A glutamate on a helix, flanked by other acidic residues and neighbored by a stretch of loop, marks the site on this DUF3052 family protein from Parenemella sanctibonifatiensis. The binder is a nanobody, numbered sequentially rather than by an antibody scheme. Every structure and outcome here is a model's prediction, untested by experiment.

The target: MTQPVADQMNIRRGDRLWIHATEGVRADIAEDIADGVELVDGAEGATVVCVALRAKADFDQLFANHSDKLPHFRAVWLAYPRGSRAGLDEETLGDLLETRGWKLGGHVAIDDLWSAVEALQA

The starting nanobody: QVQLQESGGGLVQPGGSLRLSCAASGSLAKYNIMGWYRQTPGNQRELVATITNRGRTNYADSLKGRFTISRENAENTVYLQMNSLKPEDTAIYYCKYLLFTEDDGSEAYWGQGTQVTVSS

Predicted structure:
Amino acid sequence: MTQPVADQMNIRRGDRLWIHATEGVRADIAEDIADGVELVDGAEGATVVCVALRAKADFDQLFANHSDKLPHFRAVWLAYPRGSRAGLDEETLGDLLETRGWKLGGHVAIDDLWSAVEALQA
Amino acid sequence: QVQLQESGGGLVQPGGSLRLSCAASGSLAKYNIMGWYRQTPGNQRELVATITNRGRTNYADSLKGRFTISRENAENTVYLQMNSLKPEDTAIYYCKYLLFTEDDGSEAYWGQGTQVTVSS
Repeated sequence: MTQPVADQMNIRRGDRLWIHATEGVRADIAEDIADGVELVDGAEGATVVCVALRAKADFDQLFANHSDKLPHFRAVWLAYPRGSRAGLDEETLGDLLETRGWKLGGHVAIDDLWSAVEALQA
Repeated sequence: QVQLQESGGGLVQPGGSLRLSCAASGSLAKYNIMGWYRQTPGNQRELVATITNRGRTNYADSLKGRFTISRENAENTVYLQMNSLKPEDTAIYYCKYLLFTEDDGSEAYWGQGTQVTVSS
């Protein structure tokens, strides 16, 4: 059996986790977090963020609006719907990240519909 | 809007027990996470315990074993059983209700707090 999703995302004791994603993604992650991980309702004070992106415009807006905050999270996860008509996938997100001086880290299948990639500063 | 009604706080001697209750009402969500936080003056609220509406519990490391969180979904009520209380458990205890909105966001609702005092 595979590790719980939160473990694959390296979410661990002491983290303050903000999930800006669909109810299903939030529930799947929330049911698997370890003791000592706190779910928070916004980016303020968060150490790990998971943000759903449905189209390239969402990526652009995230980086345009939050470029000064993103480097300070311990981890940034970008969730995307698999098979999206908007063309987001692991390869496309890797290309988009490179244009911003970032790179791909890990990747996880969250559930049947959603995957996530880790965004690392290059 | 969600309203939270806390009860069960008070004064207790070291080694004693208290049971906190928090009932949620209003526009409740199907999937939600309820829990307890505590706060001493000059400090940020700290996690005590949470429980999902599917029963998954999450405790602060130092409190596991002494405190037990549970919930009654039919009444949208969460409980915190606090045993073997110590003076350092003295704090205002806040109930929290966390729900997820349709725009991928989340909202947290907080009770007004109930004082727990552990002293002789």

At the outset, the nanobody's CDR1 and CDR2 surround that glutamate, the target's Glu31. CDR2 also follows the target's loop around Asp35, while CDR3 spans the target's His20, Arg26 and Asp41. Each mutant is made from the best design so far, called the template.

Weaker or stronger: the binder with Tyr31 to Asp, Glu102 to Asp and Ala108 to Ser? Stronger, the prediction says, and all three enter the template. In CDR1, position 31 trades contacts with the target's Ala27 and Glu31 for a salt bridge to Arg26, at the price of lying near the like-charged Glu23. In CDR3, Ser108 keeps a backbone hydrogen bond to the target's Asp41 and adds one through its hydroxyl, a plausible source of the gain. Position 102 makes no lasting contact either way.

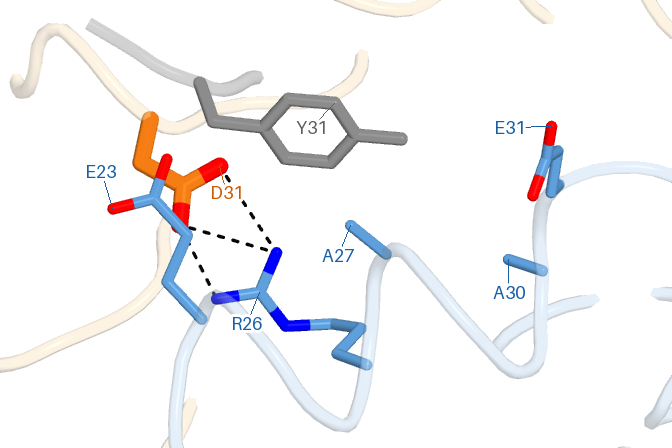
Tyr31 to Asp near the target's Glu23, Arg26 and Glu31, with the old side chain gray, the new one orange and target residues blue. Dashes in these pictures mark polar contacts in a single prediction; the text counts only contacts that most of the models share.

How would binding shift with Arg56 to Val, Tyr59 to Ile and Asp104 to Val? It would likely weaken sharply, and no reliable complex emerges. Valine can reproduce neither Arg56's salt bridge to the target's Asp32 nor Asp104's to the target's Arg54. Tyr59 bonds through its backbone, so its replacement is harder to judge.

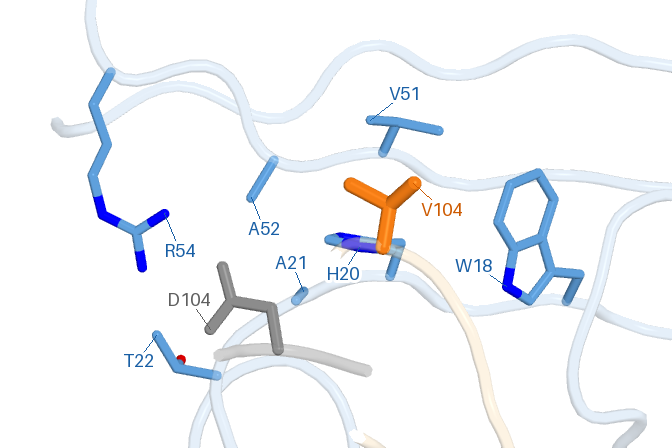
Asp104 to Val, laid onto the earlier pose beside the target's His20, Ala21 and Arg54.

Is the mutant with Asp31 to Tyr and Arg56 to Lys predicted to bind more strongly? Yes, and it becomes the template. The restored tyrosine lies against the target's Ala27 and hydrogen bonds to Glu31, leaving behind both the Arg26 salt bridge and the likely repulsion from Glu23. Lys56 in CDR2 gives up the bridge to the target's Asp32 but stays against Glu31 and bonds to the Ile33 backbone. The binder's Thr101 and Asp104 also regain backbone bonds to the target's Arg26.

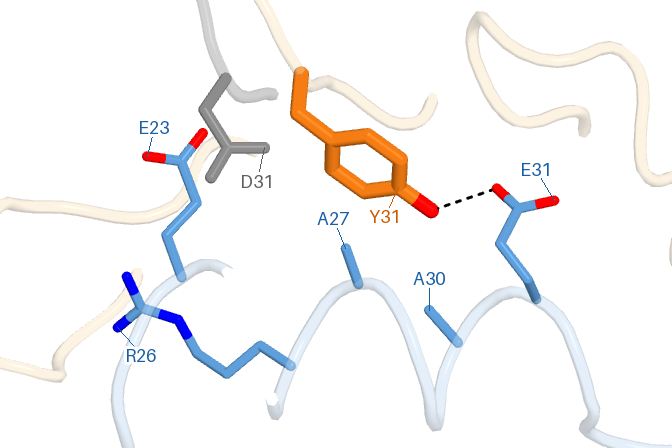
Asp31 to Tyr among the target's Glu23, Arg26, Ala27 and Glu31.

Are Asn58 to Ser and Ser106 to Gln harmful or helpful to the complex? Very harmful, by the prediction. Ser58 keeps the hydrogen bonds to the target's Gly36 and Val37 backbone and adds one to Ala34, but stops resting against Asp35. Gln106 stays beside the target's Asp41 and bonds to the Val40 backbone. These contacts do not explain so large a drop.

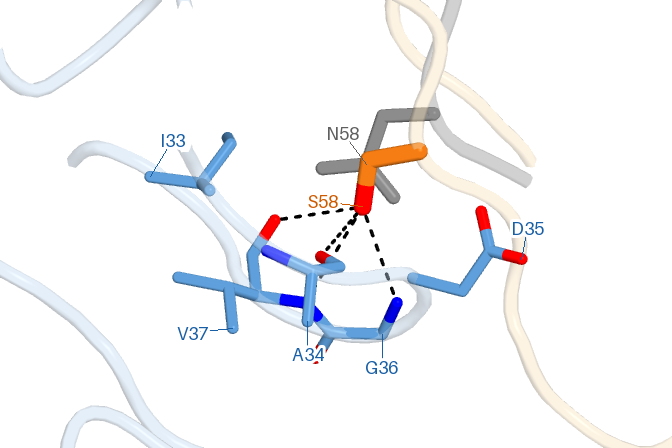
Asn58 to Ser along the target's loop from Ile33 to Val37.

Which binds more strongly, the template or the mutant with Tyr31 to Leu, Phe100 to Tyr and Ser108 to Val? The template is predicted to win by far, and the mutant's placement is uncertain. Leucine and valine lack the hydroxyls that bond to the target's Glu31 and Asp41, while Tyr100 adds one to a ring that lay against the target's Arg26. Any of these could contribute.

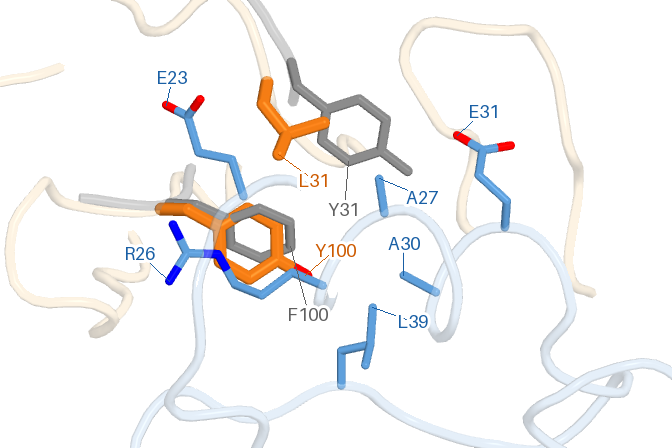
Tyr31 to Leu and Phe100 to Tyr near the target's Arg26, Ala27 and Glu31.

Weaker or stronger with Tyr31 to Phe, Asp104 to Thr and Ser106 to Arg? Much weaker in the model, which finds no convincing pose. Phenylalanine cannot hydrogen bond to the target's Glu31, and threonine cannot form a salt bridge with its Arg54. Arginine might seem a natural partner for the target's Asp41, but it is far bulkier than the serine it replaces.

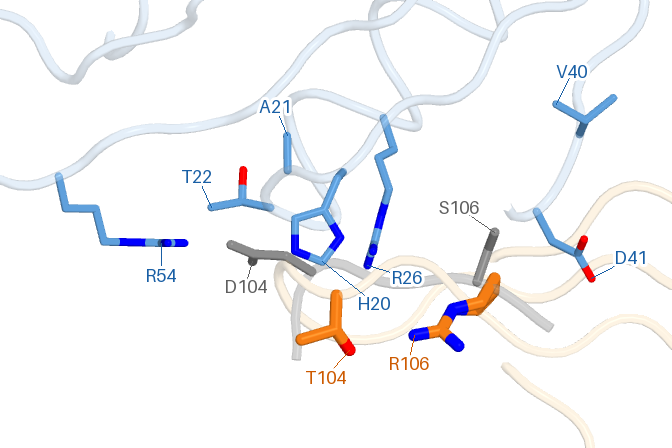
Asp104 to Thr and Ser106 to Arg, laid onto the earlier pose near the target's His20, Asp41 and Arg54.

How would binding respond to Leu98 to Phe and Asp104 to Gly? It is expected to strengthen, and both CDR3 substitutions join the template. Leucine touches only the target's Leu39, whereas the broader ring also covers Val40 and Asp41. Gly104 keeps just the backbone bond to the target's Ala21, so the Arg54 salt bridge proves dispensable here. The binder's Tyr31 now reaches the target's Ala30 and Phe100 reaches its Ile19, suggesting a snugger nonpolar fit, though neither substitution can be credited alone.

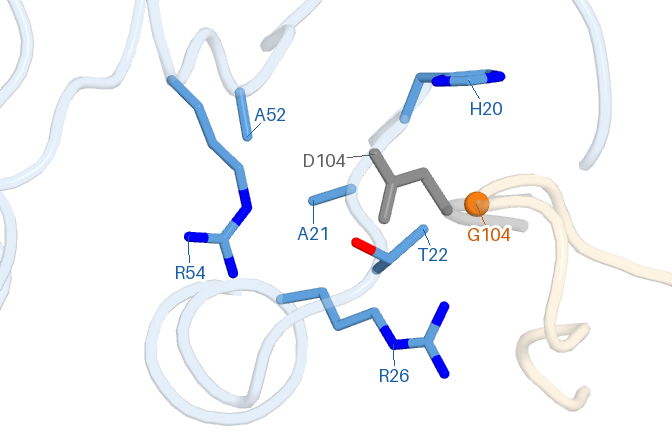
Asp104 to Gly beside the target's His20, Ala21, Arg26 and Arg54.

Is the mutant with Thr52 to Glu and Thr57 to Asn predicted to bind more strongly? No, it appears far weaker and has no dependable pose. Thr52 in CDR2 hydrogen bonds to the target's Glu31, so glutamate would replace a donor with a like charge. That seems the likelier problem, since Thr57 only grazes the target's Asp35.

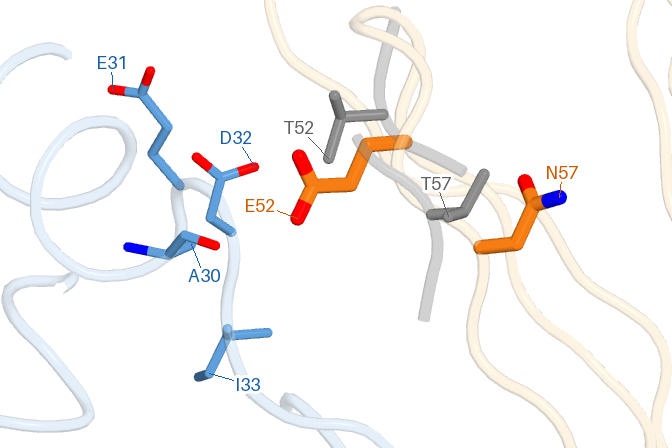
Thr52 to Glu and Thr57 to Asn near the target's Glu31 and Asp32.

Do Tyr31 to Leu and Phe98 to Tyr harm or help? The predicted harm is severe, with no well-defined complex. Leucine again removes the ring and hydroxyl that meet the target's helix at Glu31. Tyr98 brings a polar group to the contact with the target's Leu39 and Val40, where it may lack a partner.

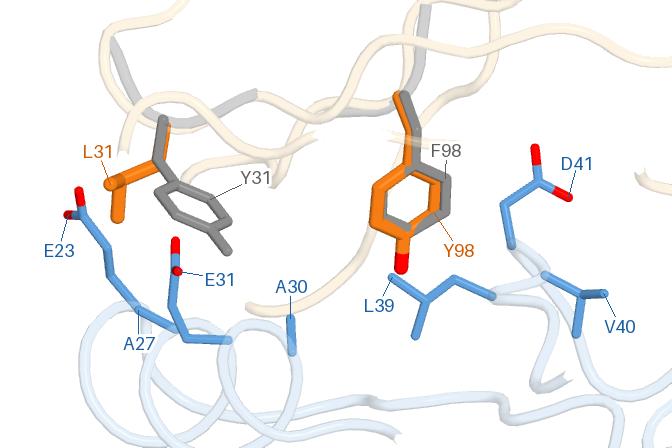
Phe98 to Tyr and Tyr31 to Leu with the target's Glu31, Leu39, Val40 and Asp41.

How does the mutant with Lys96 to Asp and Phe98 to Tyr rank against the template? Its computed binding is much weaker, and its pose is unresolved. Lys96 in CDR3 donates a hydrogen bond to the target's Leu39 backbone. Aspartate cannot, and it brings negative charge toward an acidic loop. Tyr98 is common to this mutant and the previous one, but is never tested alone.

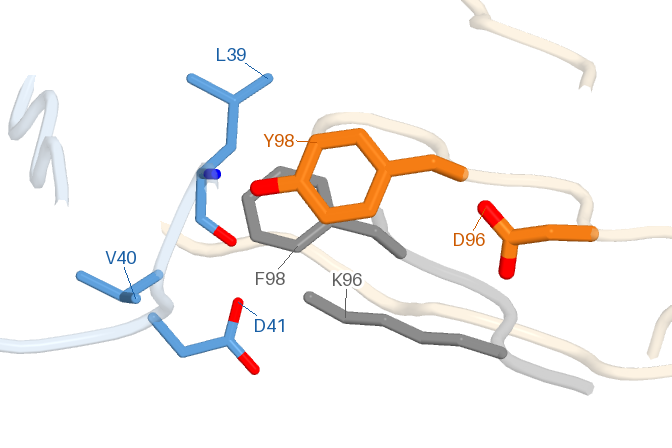
Phe98 to Tyr and Lys96 to Asp beside the target's Leu39, Val40 and Asp41.

Weaker or stronger with Ile33 to Val and Tyr59 to Phe? Neither, as modelled, so the template stays. Position 33 in CDR1 only brushes the target's Leu39 in either form. Position 59 bonds to the target's Asp35 and Gly36 through its backbone, which phenylalanine preserves. A new salt bridge from the binder's Arg54 to the target's Asp28 brings no evident gain.

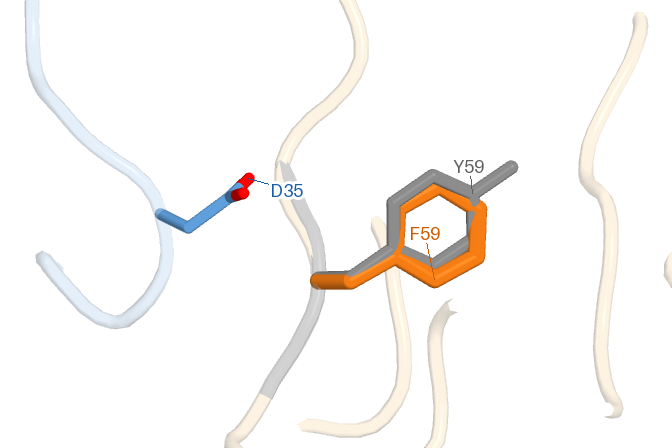
Tyr59 to Phe next to the target's Asp35.

What would Gly104 to Asn and Gly105 to Glu do to binding? The model expects a steep decline. Asn104 settles against the target's His20 and Ala21 but loses the backbone bond to Ala21. Glu105 bonds to the target's His20 and Arg26, which glycine only skims. The added contacts do not account for the result, but the loop may need the flexibility of glycine.

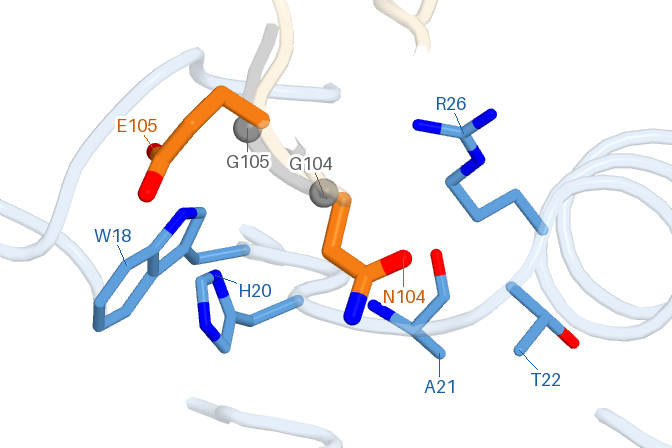
Gly104 to Asn and Gly105 to Glu near the target's His20, Ala21 and Arg26.

Is the mutant with Gly104 to Glu and Ser106 to Lys predicted to bind more strongly? No, it appears weaker. The old contacts with the target's Ala21 and Asp41 disappear, and neither new side chain finds a steady partner. The whole nanobody shifts, bringing Tyr31 to the target's Glu23 but breaking the bonds from Tyr37 and Lys96 to the target's Glu38 and Leu39.

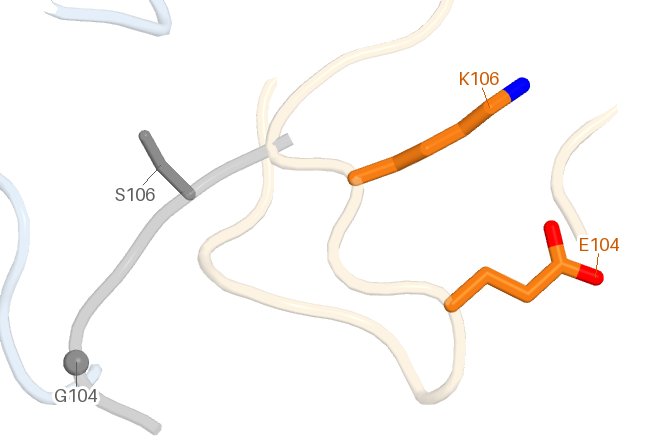
Gly104 to Glu and Ser106 to Lys, with the old binder laid onto the new pose and no target residue close enough to draw.

Are Asn53 to Ser and Glu107 to Leu harmful or helpful? Roughly neutral in the prediction, and neither is kept. Position 53 in CDR2 has no persistent contact, and position 107 in CDR3 stays at the fringe of the target's Asp41. Removing a negative charge so far out seems to matter little.

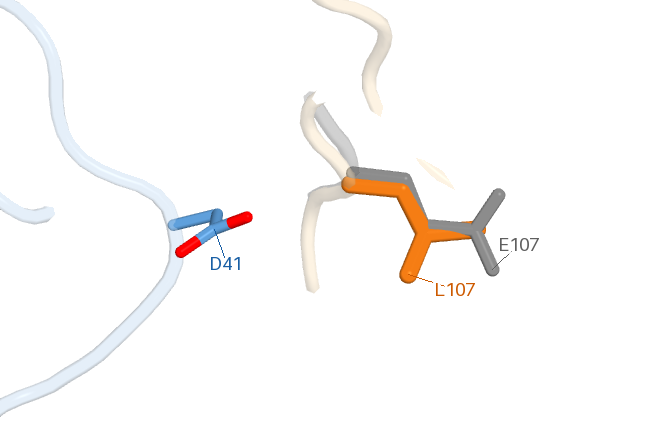
Glu107 to Leu near the target's Asp41.

Which ranks higher, the template or the mutant with Tyr59 to Asn and Phe100 to Leu? The template, by a wide predicted margin. Asn59 retains the backbone bonds to the target's Asp35 and Gly36. Leu100 stays against the target's Arg26 but exchanges Ile19 and Ala30 for Glu23. Losing that nonpolar contact is the more visible explanation, and new backbone bonds from both CDR3 glycines at 104 and 105 to Arg26 apparently cannot compensate.

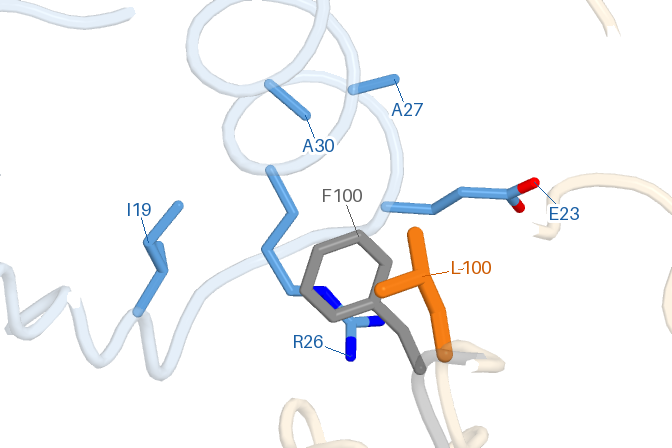
Phe100 to Leu among the target's Ile19, Glu23, Arg26 and Ala30.

Weaker or stronger with Thr57 to Leu and Gly104 to Tyr? Weaker, the model predicts. Leu57 remains marginal to the target's Asp35. Tyr104 keeps the backbone bond to the target's Ala21, spreads over His20, Thr22 and Ala52, and hydrogen bonds to the target's Arg54. The contacts look richer and leave the decline unexplained.

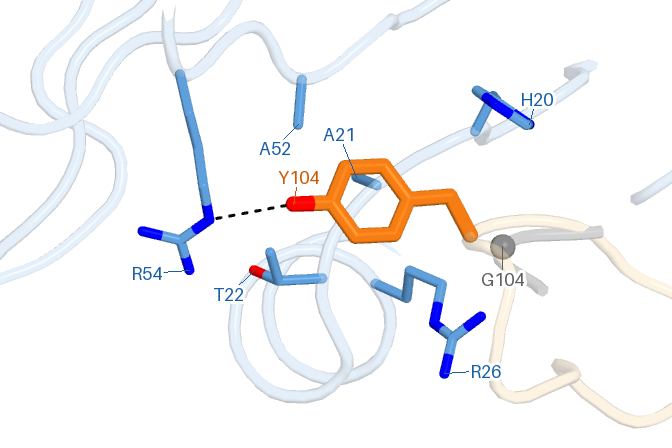
Gly104 to Tyr beside the target's His20, Ala21, Thr22, Ala52 and Arg54.

The best design overall carries Arg56 to Lys, Leu98 to Phe, Glu102 to Asp, Asp104 to Gly and Ala108 to Ser. It has a confidently modelled interface and is predicted to bind far more strongly than the starting nanobody.

Its sequence: QVQLQESGGGLVQPGGSLRLSCAASGSLAKYNIMGWYRQTPGNQRELVATITNRGKTNYADSLKGRFTISRENAENTVYLQMNSLKPEDTAIYYCKYFLFTDDGGSESYWGQGTQVTVSS

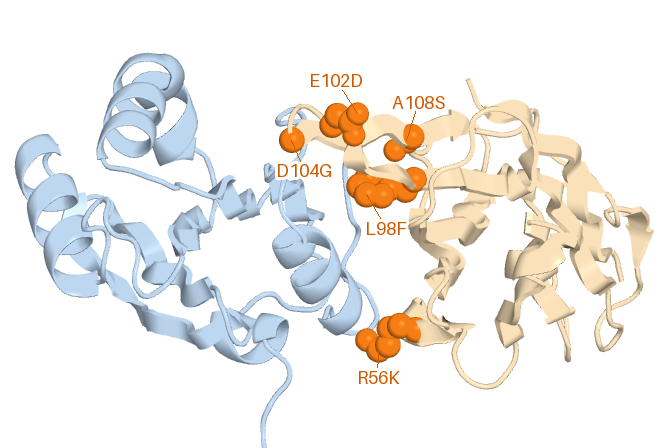
The final complex, with the target pale blue, the binder pale orange and side chains that differ from the start as orange spheres.

For this target, the predictions favor hydrogen bond donors facing the acidic residues and aromatic rings over the nonpolar patches. The binder's Tyr31 and Thr52 donate to the target's Glu31, with Lys56 alongside, while Tyr37 meets Glu38 and Ser108 meets Asp41. Asn58, the backbone of position 59 and Lys96 fasten the target's loop from Asp35 to Leu39. The framework's Asp61 and Lys64 pair with the target's Arg13 and Asp35. Phe98 covers the target's Leu39 and Val40, and Phe100 lies across its Ile19, Arg26 and Ala30.

The predictions also favor keeping the binder's positions 104 to 106 small, as Gly, Gly and Ser. They lean against acids at 52 or 96, leucine at 31 or 100, and tyrosine at 98, although each of these comes with other substitutions. Conservative changes at 33 and 59 and changes at the peripheral 53 and 107 appear tolerated. Extra contacts alone are a poor guide, since several mutants gain hydrogen bonds and are still predicted to bind more weakly.